# Side-chain changes in a nanobody against acyl carrier protein

The target is a bacterial acyl carrier protein, a small, acidic protein that holds growing fatty acid chains during their synthesis. The site covers a helix with both hydrophobic and acidic side chains, together with the loops and short helical stretch that follow it. The binder is a 119-residue nanobody, numbered sequentially rather than by an antibody scheme. All structures and outcomes here are computed, and none has been measured.

Target sequence: MNNDVFEKVQAIIVEQFEKDPQEVTRDKLLVEDLELDSLDMFDFVCALEKEYDFHFEREMGSSVGTVGDIVEQLEQHLSK

Starting nanobody: QVKLQESGGGLVQPGGSLRLSCASSVPLFILNVVGWYRQAPGKQRELVAGINRGSRTRYADSVKGRFTISRDDAKNTVFLQMNSLTTEDTAVYYCNALRLIPGGFLRYWGQGTQVTVSS

Structure prediction before any mutation:
Amino acid sequence: MNNDVFEKVQAIIVEQFEKDPQEVTRDKLLVEDLELDSLDMFDFVCALEKEYDFHFEREMGSSVGTVGDIVEQLEQHLSK
Amino acid sequence: QVKLQESGGGLVQPGGSLRLSCASSVPLFILNVVGWYRQAPGKQRELVAGINRGSRTRYADSVKGRFTISRDDAKNTVFLQMNSLTTEDTAVYYCNALRLIPGGFLRYWGQGTQVTVSS
Repeated sequence: MNNDVFEKVQAIIVEQFEKDPQEVTRDKLLVEDLELDSLDMFDFVCALEKEYDFHFEREMGSSVGTVGDIVEQLEQHLSK
Repeated sequence: QVKLQESGGGLVQPGGSLRLSCASSVPLFILNVVGWYRQAPGKQRELVAGINRGSRTRYADSVKGRFTISRDDAKNTVFLQMNSLTTEDTAVYYCNALRLIPGGFLRYWGQGTQVTVSS
């Protein structure tokens, strides 16, 4: 099983928002659990788009709530 | 359906200024953050600036002190004032928005406006 995408997403969240790595798990809600405010979310989304050289389309973002949801969408994008 | 429309791009000489506008089809208070990305030929898209509903702002390091993002809620429009432009600022500039919803977010993009800085 490839955890490379999860580990990269986790590292971004830990570094940018000074979170405990052990508290950043796939089931955590980005806003409600990790307490990212609107500008944090904006920065986070921008960092992901830069890391993987793509942008979230309107429809891709409509069901994203947890760290795991983001990872799954990124993995789908990378596997085409 | 949220639509974002950019305007104000064009050709300008180095050292010059441009003001970009992003008109929203919905009241700005519906959108948690509105901002600008840019993409130069052969480069990745990069964040330029963002502004939230409380008028807090964020800028990329490369534009701090030269660019100013602002909003006019009565006009449903976000502006990017770009001063002291250099050829490295040449890019397509995209307005974009983030709307937070329970359990997630929605992302909106404009079509882009070309900014060309050339002597």

At the start, binder Val33, Leu47, Asn96 and Leu98 surround target Phe42, while CDR2 covers target Leu39 and CDR3 reaches toward target Val64. Each variant is built on, and compared with, the best design so far, called the parent sequence.

## Asn32→Arg and Asn96→Glu

Adding Asn32→Arg and Asn96→Glu should make binding much weaker. In the parent sequence, Asn32 in CDR1 grazes target Ser38, and Asn96 in CDR3 rests against target Phe42. The variant yields no reliable model of the complex, so the effects of these longer, charged side chains cannot be separated. Neither is kept.

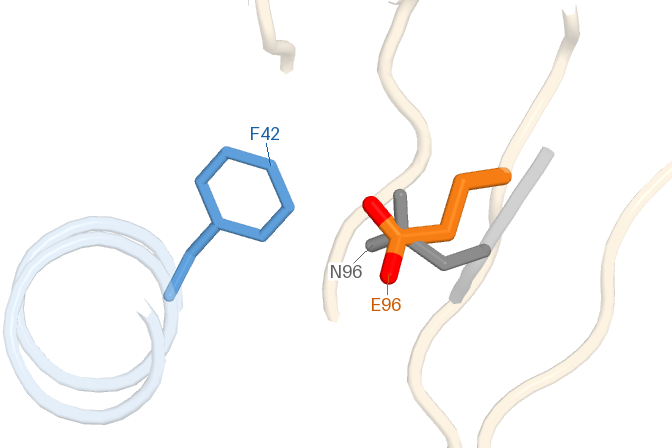
Asn96→Glu beside target Phe42, with the old side chain gray, the new one orange and target residues blue. Each close-up shows one of several predicted models, with close polar atoms joined by dashes; only those that persist from model to model count as bonds in the text.

## Asn96→Asp and Gly103→Tyr

The variant with Asn96→Asp and Gly103→Tyr is predicted to associate far more readily than the parent sequence. Asp96, similar in size to asparagine, stays against target Phe42. Gly103 in CDR3 offered a backbone hydrogen bond to target Gly65, whereas tyrosine lies against target Leu29, Ser63, Gly65 and Asp69 and hydrogen-bonds to that aspartate. Framework Arg45 also gains a salt bridge with target Asp53. Neither change can be credited alone, and both are carried forward.

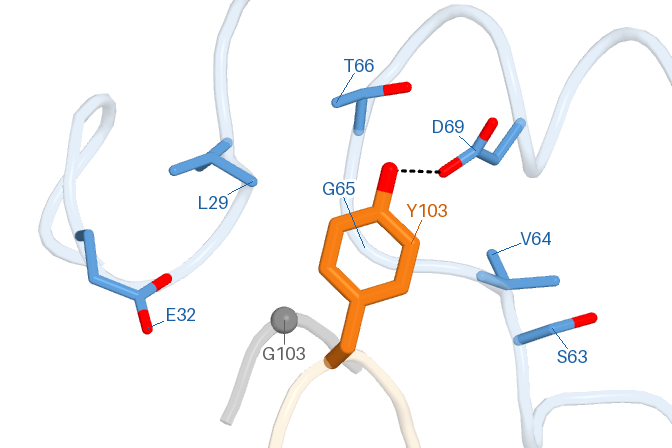
Gly103→Tyr among target Leu29, Ser63, Gly65 and Asp69.

## Gly50→Ser

With Gly50→Ser, predicted binding comes out stronger than for the parent sequence. This CDR2 glycine only skims target Leu39 and Phe42, while serine sits against the Phe42 ring, probably filling a small gap. Nearby, binder Asn52 gains a hydrogen bond to target Ser38, and binder Arg58 gains one to the backbone of target Leu39. Some framework contacts with target Lys50 and His55 are lost. Ser50 joins the parent sequence.

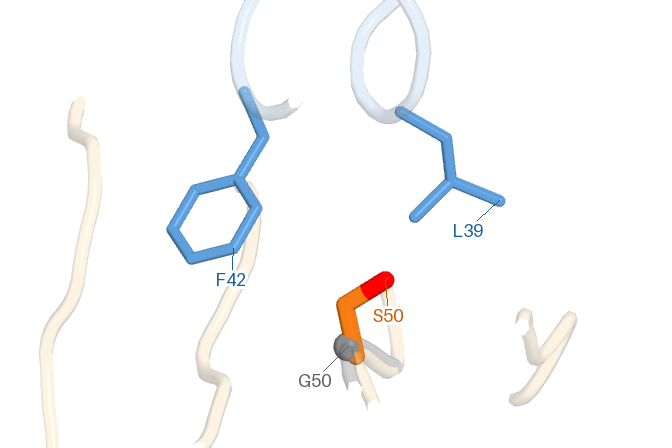
Gly50→Ser beside target Leu39 and Phe42.

## Arg99→Gln

The Arg99→Gln change is about neutral for computed binding. Neither side chain makes lasting contact with the target from this CDR3 position, which may explain why removing a positive charge matters little even against an acidic protein. The parent sequence keeps Arg99.

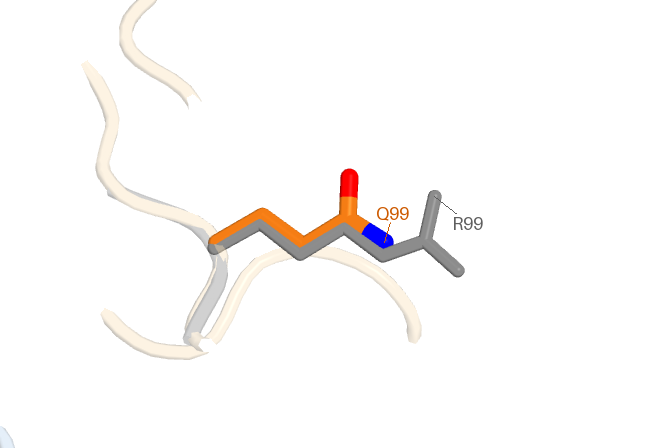
Arg99→Gln, with no target residue near enough to draw.

## Tyr103→His and Leu106→Thr

It would seem that Tyr103→His with Leu106→Thr leaves predicted affinity lower. Histidine retains the backbone hydrogen bond that Tyr103 now makes to target Val64 and adds contact with target Ser63. Farther along CDR3, Leu106 lies against target Glu59, but the smaller threonine merely brushes target Arg58. That lost packing is a plausible cause, though the pairing leaves it unproven. Both changes are dropped.

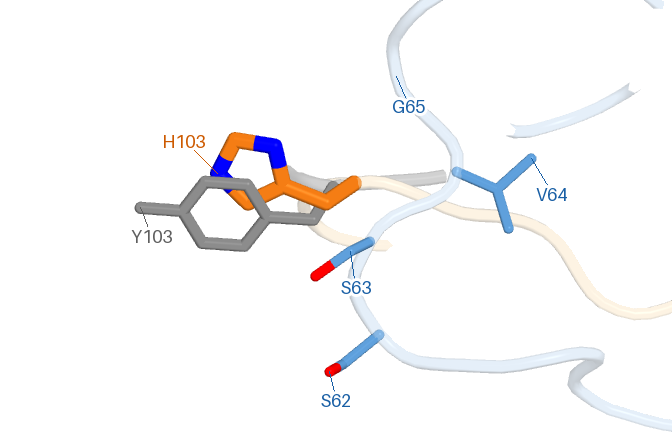
Tyr103→His beside target Ser62, Ser63, Val64 and Gly65.

## Thr57→Ala and Leu106→Trp

Introducing Thr57→Ala and Leu106→Trp should weaken binding. Position 57 in CDR2 has no persistent target contact with either side chain, and Trp106 leans on target Glu59 as leucine did. Elsewhere, some contacts are gained, but binder Asn52 loses its hydrogen bond to target Ser38, and binder Phe105 loses its backbone bond to target Gly61. The loops may have shifted, though either change could be responsible. The parent sequence stands.

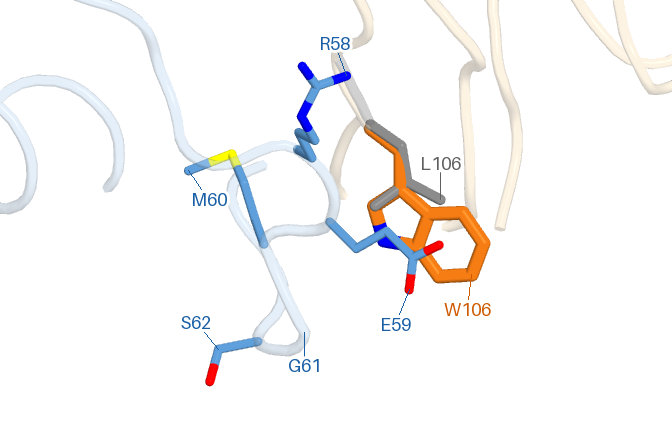
Leu106→Trp beside the target stretch from Arg58 to Ser62.

## Ser50→Gly and Asp96→Glu

The variant with Ser50→Gly and Asp96→Glu is predicted to associate far less readily than the parent sequence. Glycine gives up the serine's packing on target Phe42, undoing the earlier gain. Glu96 still touches Phe42, but its longer side chain brings a negative charge close to target Glu49. Repulsion may add to the cost, and both variants containing Glu96 fare poorly, although each carries a second change. Ser50 and Asp96 stay.

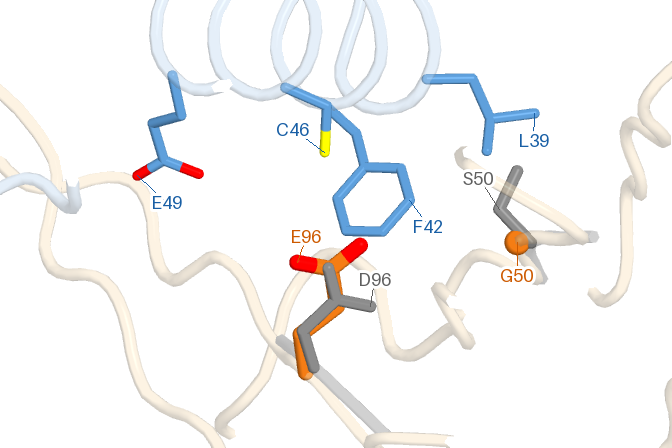
Asp96→Glu and Ser50→Gly near target Leu39, Phe42, Cys46 and Glu49.

## Asn52→Val and Gly104→Gln

With Asn52→Val and Gly104→Gln, modelled binding comes out much weaker. Valine keeps the CDR2 contact with target Leu39 but cannot supply the asparagine's hydrogen bond to target Ser38. Gly104 lies lightly along target Gly61, Ser62 and Val64. Glutamine there presses on Ser62, and binder Ile101 loses its own contact with that serine. The missing bond, a reshaped CDR3 or both could account for the decline. Neither change is kept.

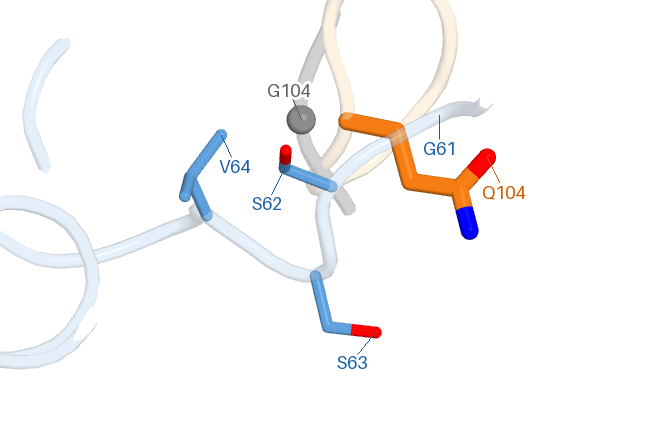
Gly104→Gln beside target Gly61, Ser62, Ser63 and Val64.

## Phe105→Ser and Tyr108→Trp

The Phe105→Ser and Tyr108→Trp changes together greatly hurt predicted binding, and the complex cannot be modelled with confidence. In the parent sequence, Phe105 nestles among target Val45, Phe56, Gly61, Val64 and Ile70, while Tyr108 only grazes target Arg58. A small, polar serine would leave that hydrophobic pocket largely empty, making it the likelier cause, though untested alone. Both are discarded.

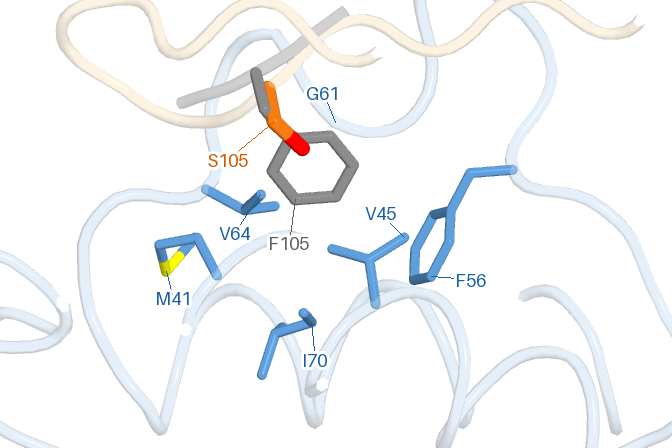
Phe105→Ser laid onto the parent's pose, among target Met41, Val45, Phe56, Val64 and Ile70.

## Val33→Asn

It would seem that Val33→Asn leaves predicted affinity far lower. This CDR1 valine fits against target Ser38, Leu39 and Phe42, and with asparagine no dependable bound arrangement emerges. The side chains are similar in size, so the likely problem is a polar amide placed on a mostly hydrophobic surface. Val33 stays.

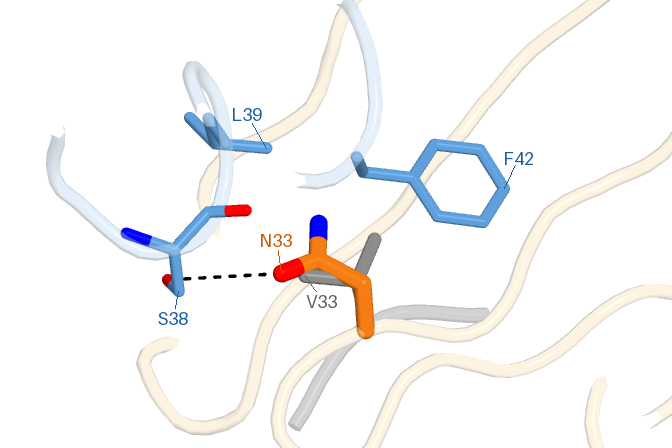
Val33→Asn beside target Ser38, Leu39 and Phe42.

## Leu98→Phe and Gly104→Ala

Adding Leu98→Phe and Gly104→Ala should make binding much weaker. Phe98 keeps the leucine's contacts with target Met41 and Phe42 and extends to target Val45, while Ala104, like glycine, only skims the target. Framework contacts with target Lys50 and His55 rearrange. These contacts do not readily explain so large a loss. The ring may crowd the helix, or CDR3 may need glycine's flexibility, which would also fit the Gln104 variant. The parent sequence is unchanged.

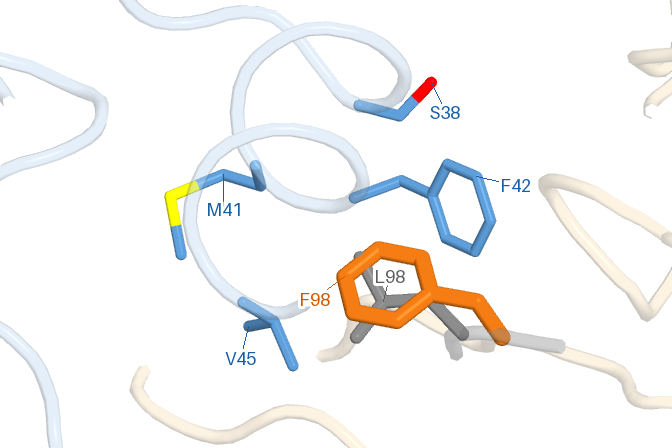
Leu98→Phe beside target Ser38, Met41, Phe42 and Val45.

## Arg99→Gln and Leu106→Trp

The variant with Arg99→Gln and Leu106→Trp is predicted to associate more readily than the parent sequence. Position 99 still has no lasting target contact. In place of the leucine's contact with target Glu59, Trp106 lies against target Arg58 and hydrogen-bonds to target Ser62, which suits a broad ring with an NH donor. Since Gln99 alone is neutral, tryptophan probably contributes. However, it sits differently and fares worse when paired with Ala57, so its benefit seems to depend on context. Both changes are carried forward.

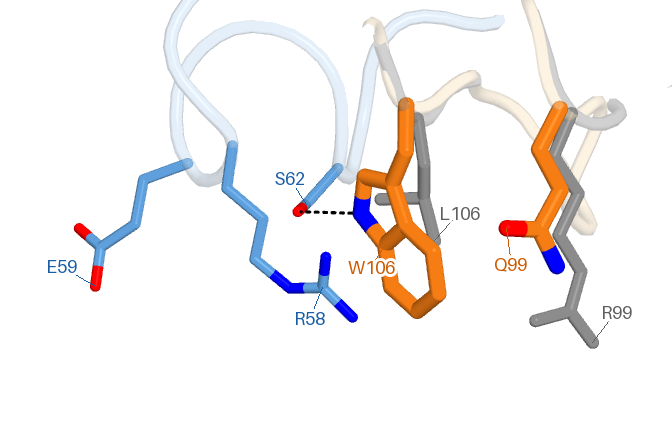
Leu106→Trp and Arg99→Gln, with target Arg58, Glu59 and Ser62.

## Ile51→Ser and Ile101→Asp

With Ile51→Ser and Ile101→Asp, computed binding comes out much weaker. Position 51 in CDR2 is only marginally in contact with target Leu39 either way. Ile101 in CDR3 rests on target Ser62, a contact that aspartate loses, and binder Phe105 lets go of target Gly61. Added negative charge may be unwelcome near this acidic target, and since position 51 usually supports a nanobody's core, serine may also loosen CDR2. Both isoleucines stay.

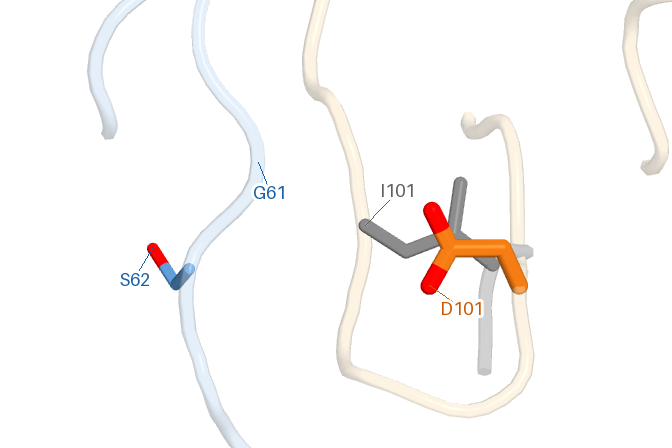
Ile101→Asp near target Gly61 and Ser62.

## Thr57→Ile and Tyr103→Ala

The Thr57→Ile and Tyr103→Ala changes are together about neutral for predicted binding. Either residue at position 57 just brushes target Leu39. Ala103 gives up the tyrosine's packing on target Leu29 but preserves the backbone hydrogen bond to target Val64. Unless Ile57 compensates, the ring seems dispensable here, which cautions against crediting it for the earlier gain alongside Asp96. The parent sequence is retained.

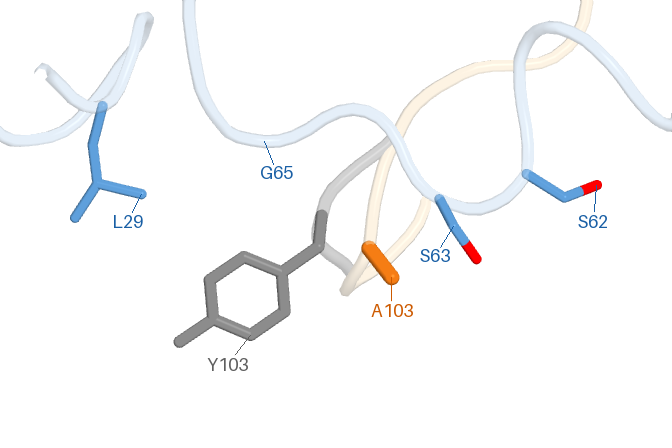
Tyr103→Ala near target Leu29, Ser62, Ser63 and Gly65.

## Gly35→Ser and Asn52→Phe

It would seem that Gly35→Ser with Asn52→Phe leaves predicted affinity far lower, with no trustworthy model of the complex. In the parent sequence, Gly35 in CDR1 lies at the edge of target Phe42, and Asn52 meets target Ser38 and Leu39. Both replacements add bulk near the helix, and phenylalanine, like valine before it, cannot make the hydrogen bond to Ser38. Either could contribute, and neither is kept.

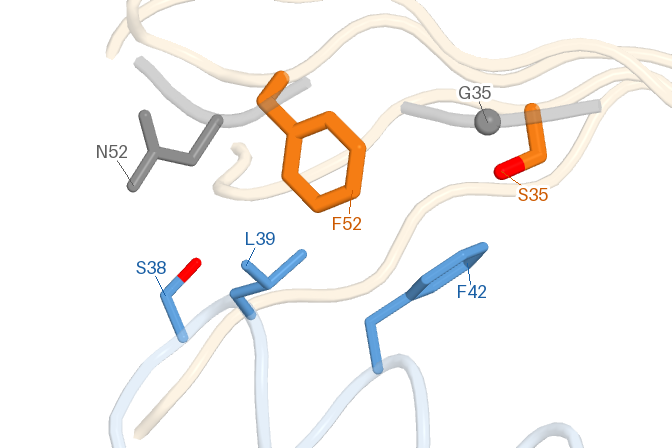
Asn52→Phe and Gly35→Ser beside target Ser38, Leu39 and Phe42.

## Ser50→Tyr and Arg58→Lys

Putting Ser50→Tyr and Arg58→Lys into the binder should weaken binding. Tyr50 reaches beyond target Phe42 to Leu39 and Asp43, hydrogen-bonding to the latter. Lys58 retains the salt bridge with target Asp43 but loses the arginine's links to target Asp40 and the Leu39 backbone. Arginine's broad guanidinium group probably serves these neighboring partners better, although the tyrosine's bulk may also cost something. Both changes are dropped.

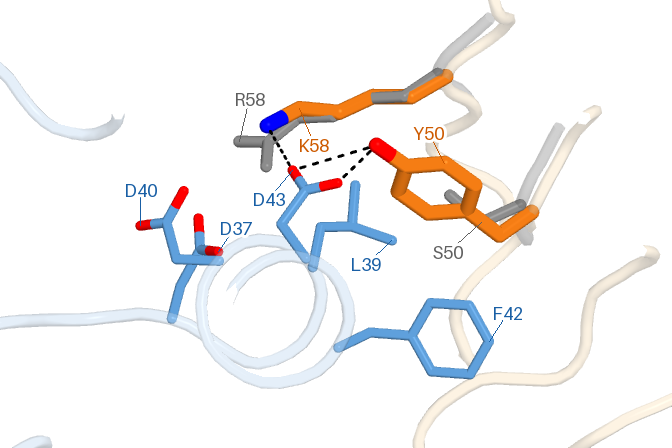
Arg58→Lys and Ser50→Tyr near target Leu39, Asp40, Phe42 and Asp43.

## Val33→Gly

The Val33→Gly variant is predicted to associate far less readily than the parent sequence. The valine's packing on target Ser38, Leu39 and Phe42 shrinks to a faint contact with Phe42. Binder Arg58 loses its bond to the Leu39 backbone, and binder Asp96 comes close to the like-charged target Glu49. Together with the asparagine result, this suggests that position 33 needs both volume and a nonpolar surface. Val33 stays.

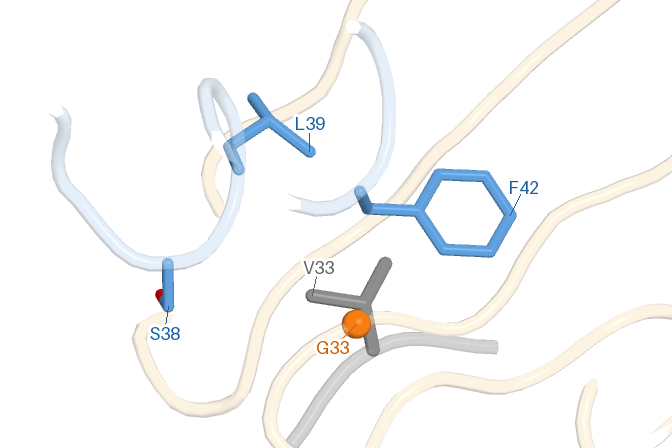
Val33→Gly beside target Ser38, Leu39 and Phe42.

## The resulting design

The best design overall carries Gly50→Ser, Asn96→Asp, Arg99→Gln, Gly103→Tyr and Leu106→Trp. It is predicted to bind far better than the starting nanobody, and its interface is modelled with confidence.

Final nanobody: QVKLQESGGGLVQPGGSLRLSCASSVPLFILNVVGWYRQAPGKQRELVASINRGSRTRYADSVKGRFTISRDDAKNTVFLQMNSLTTEDTAVYYCDALQLIPYGFWRYWGQGTQVTVSS

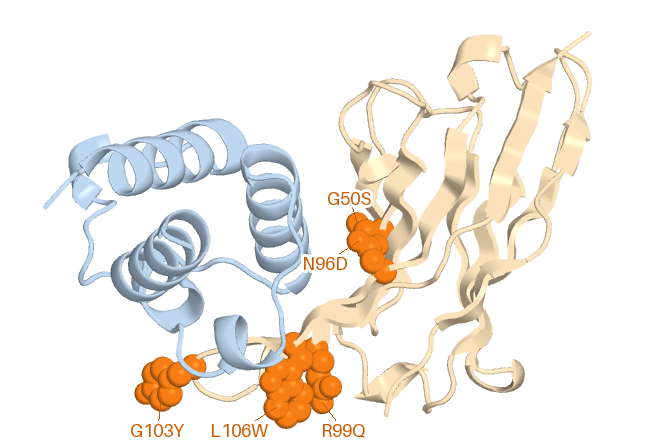
The whole final complex, with the target pale blue, the binder pale orange and side chains that differ from the start as orange spheres.

## What this target wants from a binder

The predictions favor a close, mostly nonpolar fit around target Leu39, Met41 and Phe42. Binder Val33 has the clearest support, and a small serine at position 50 improves on glycine. Leu47, Leu98, Leu100 and the short Asp96 complete that surface. In CDR3, the aromatic Phe105 appears to anchor the binder among target Val45, Phe56, Val64 and Ile70.

Around this core, the models favor polar partners: binder Asn52 for target Ser38, binder Arg58 for target Asp40 and Asp43, binder Arg107 for target Glu49, and binder Arg45 for target Asp53. Trp106 can help when it meets target Arg58 and Ser62. Position 99 accepts arginine or glutamine, and position 103 seems to tolerate a small side chain.

The predictions argue most directly against asparagine or glycine at binder position 33. On the less certain evidence of paired changes, they also disfavor glutamate at 96, aspartate at 101, hydrophobic replacements for Asn52, added bulk at 35, 98 or 104, and loss of the Phe105 ring.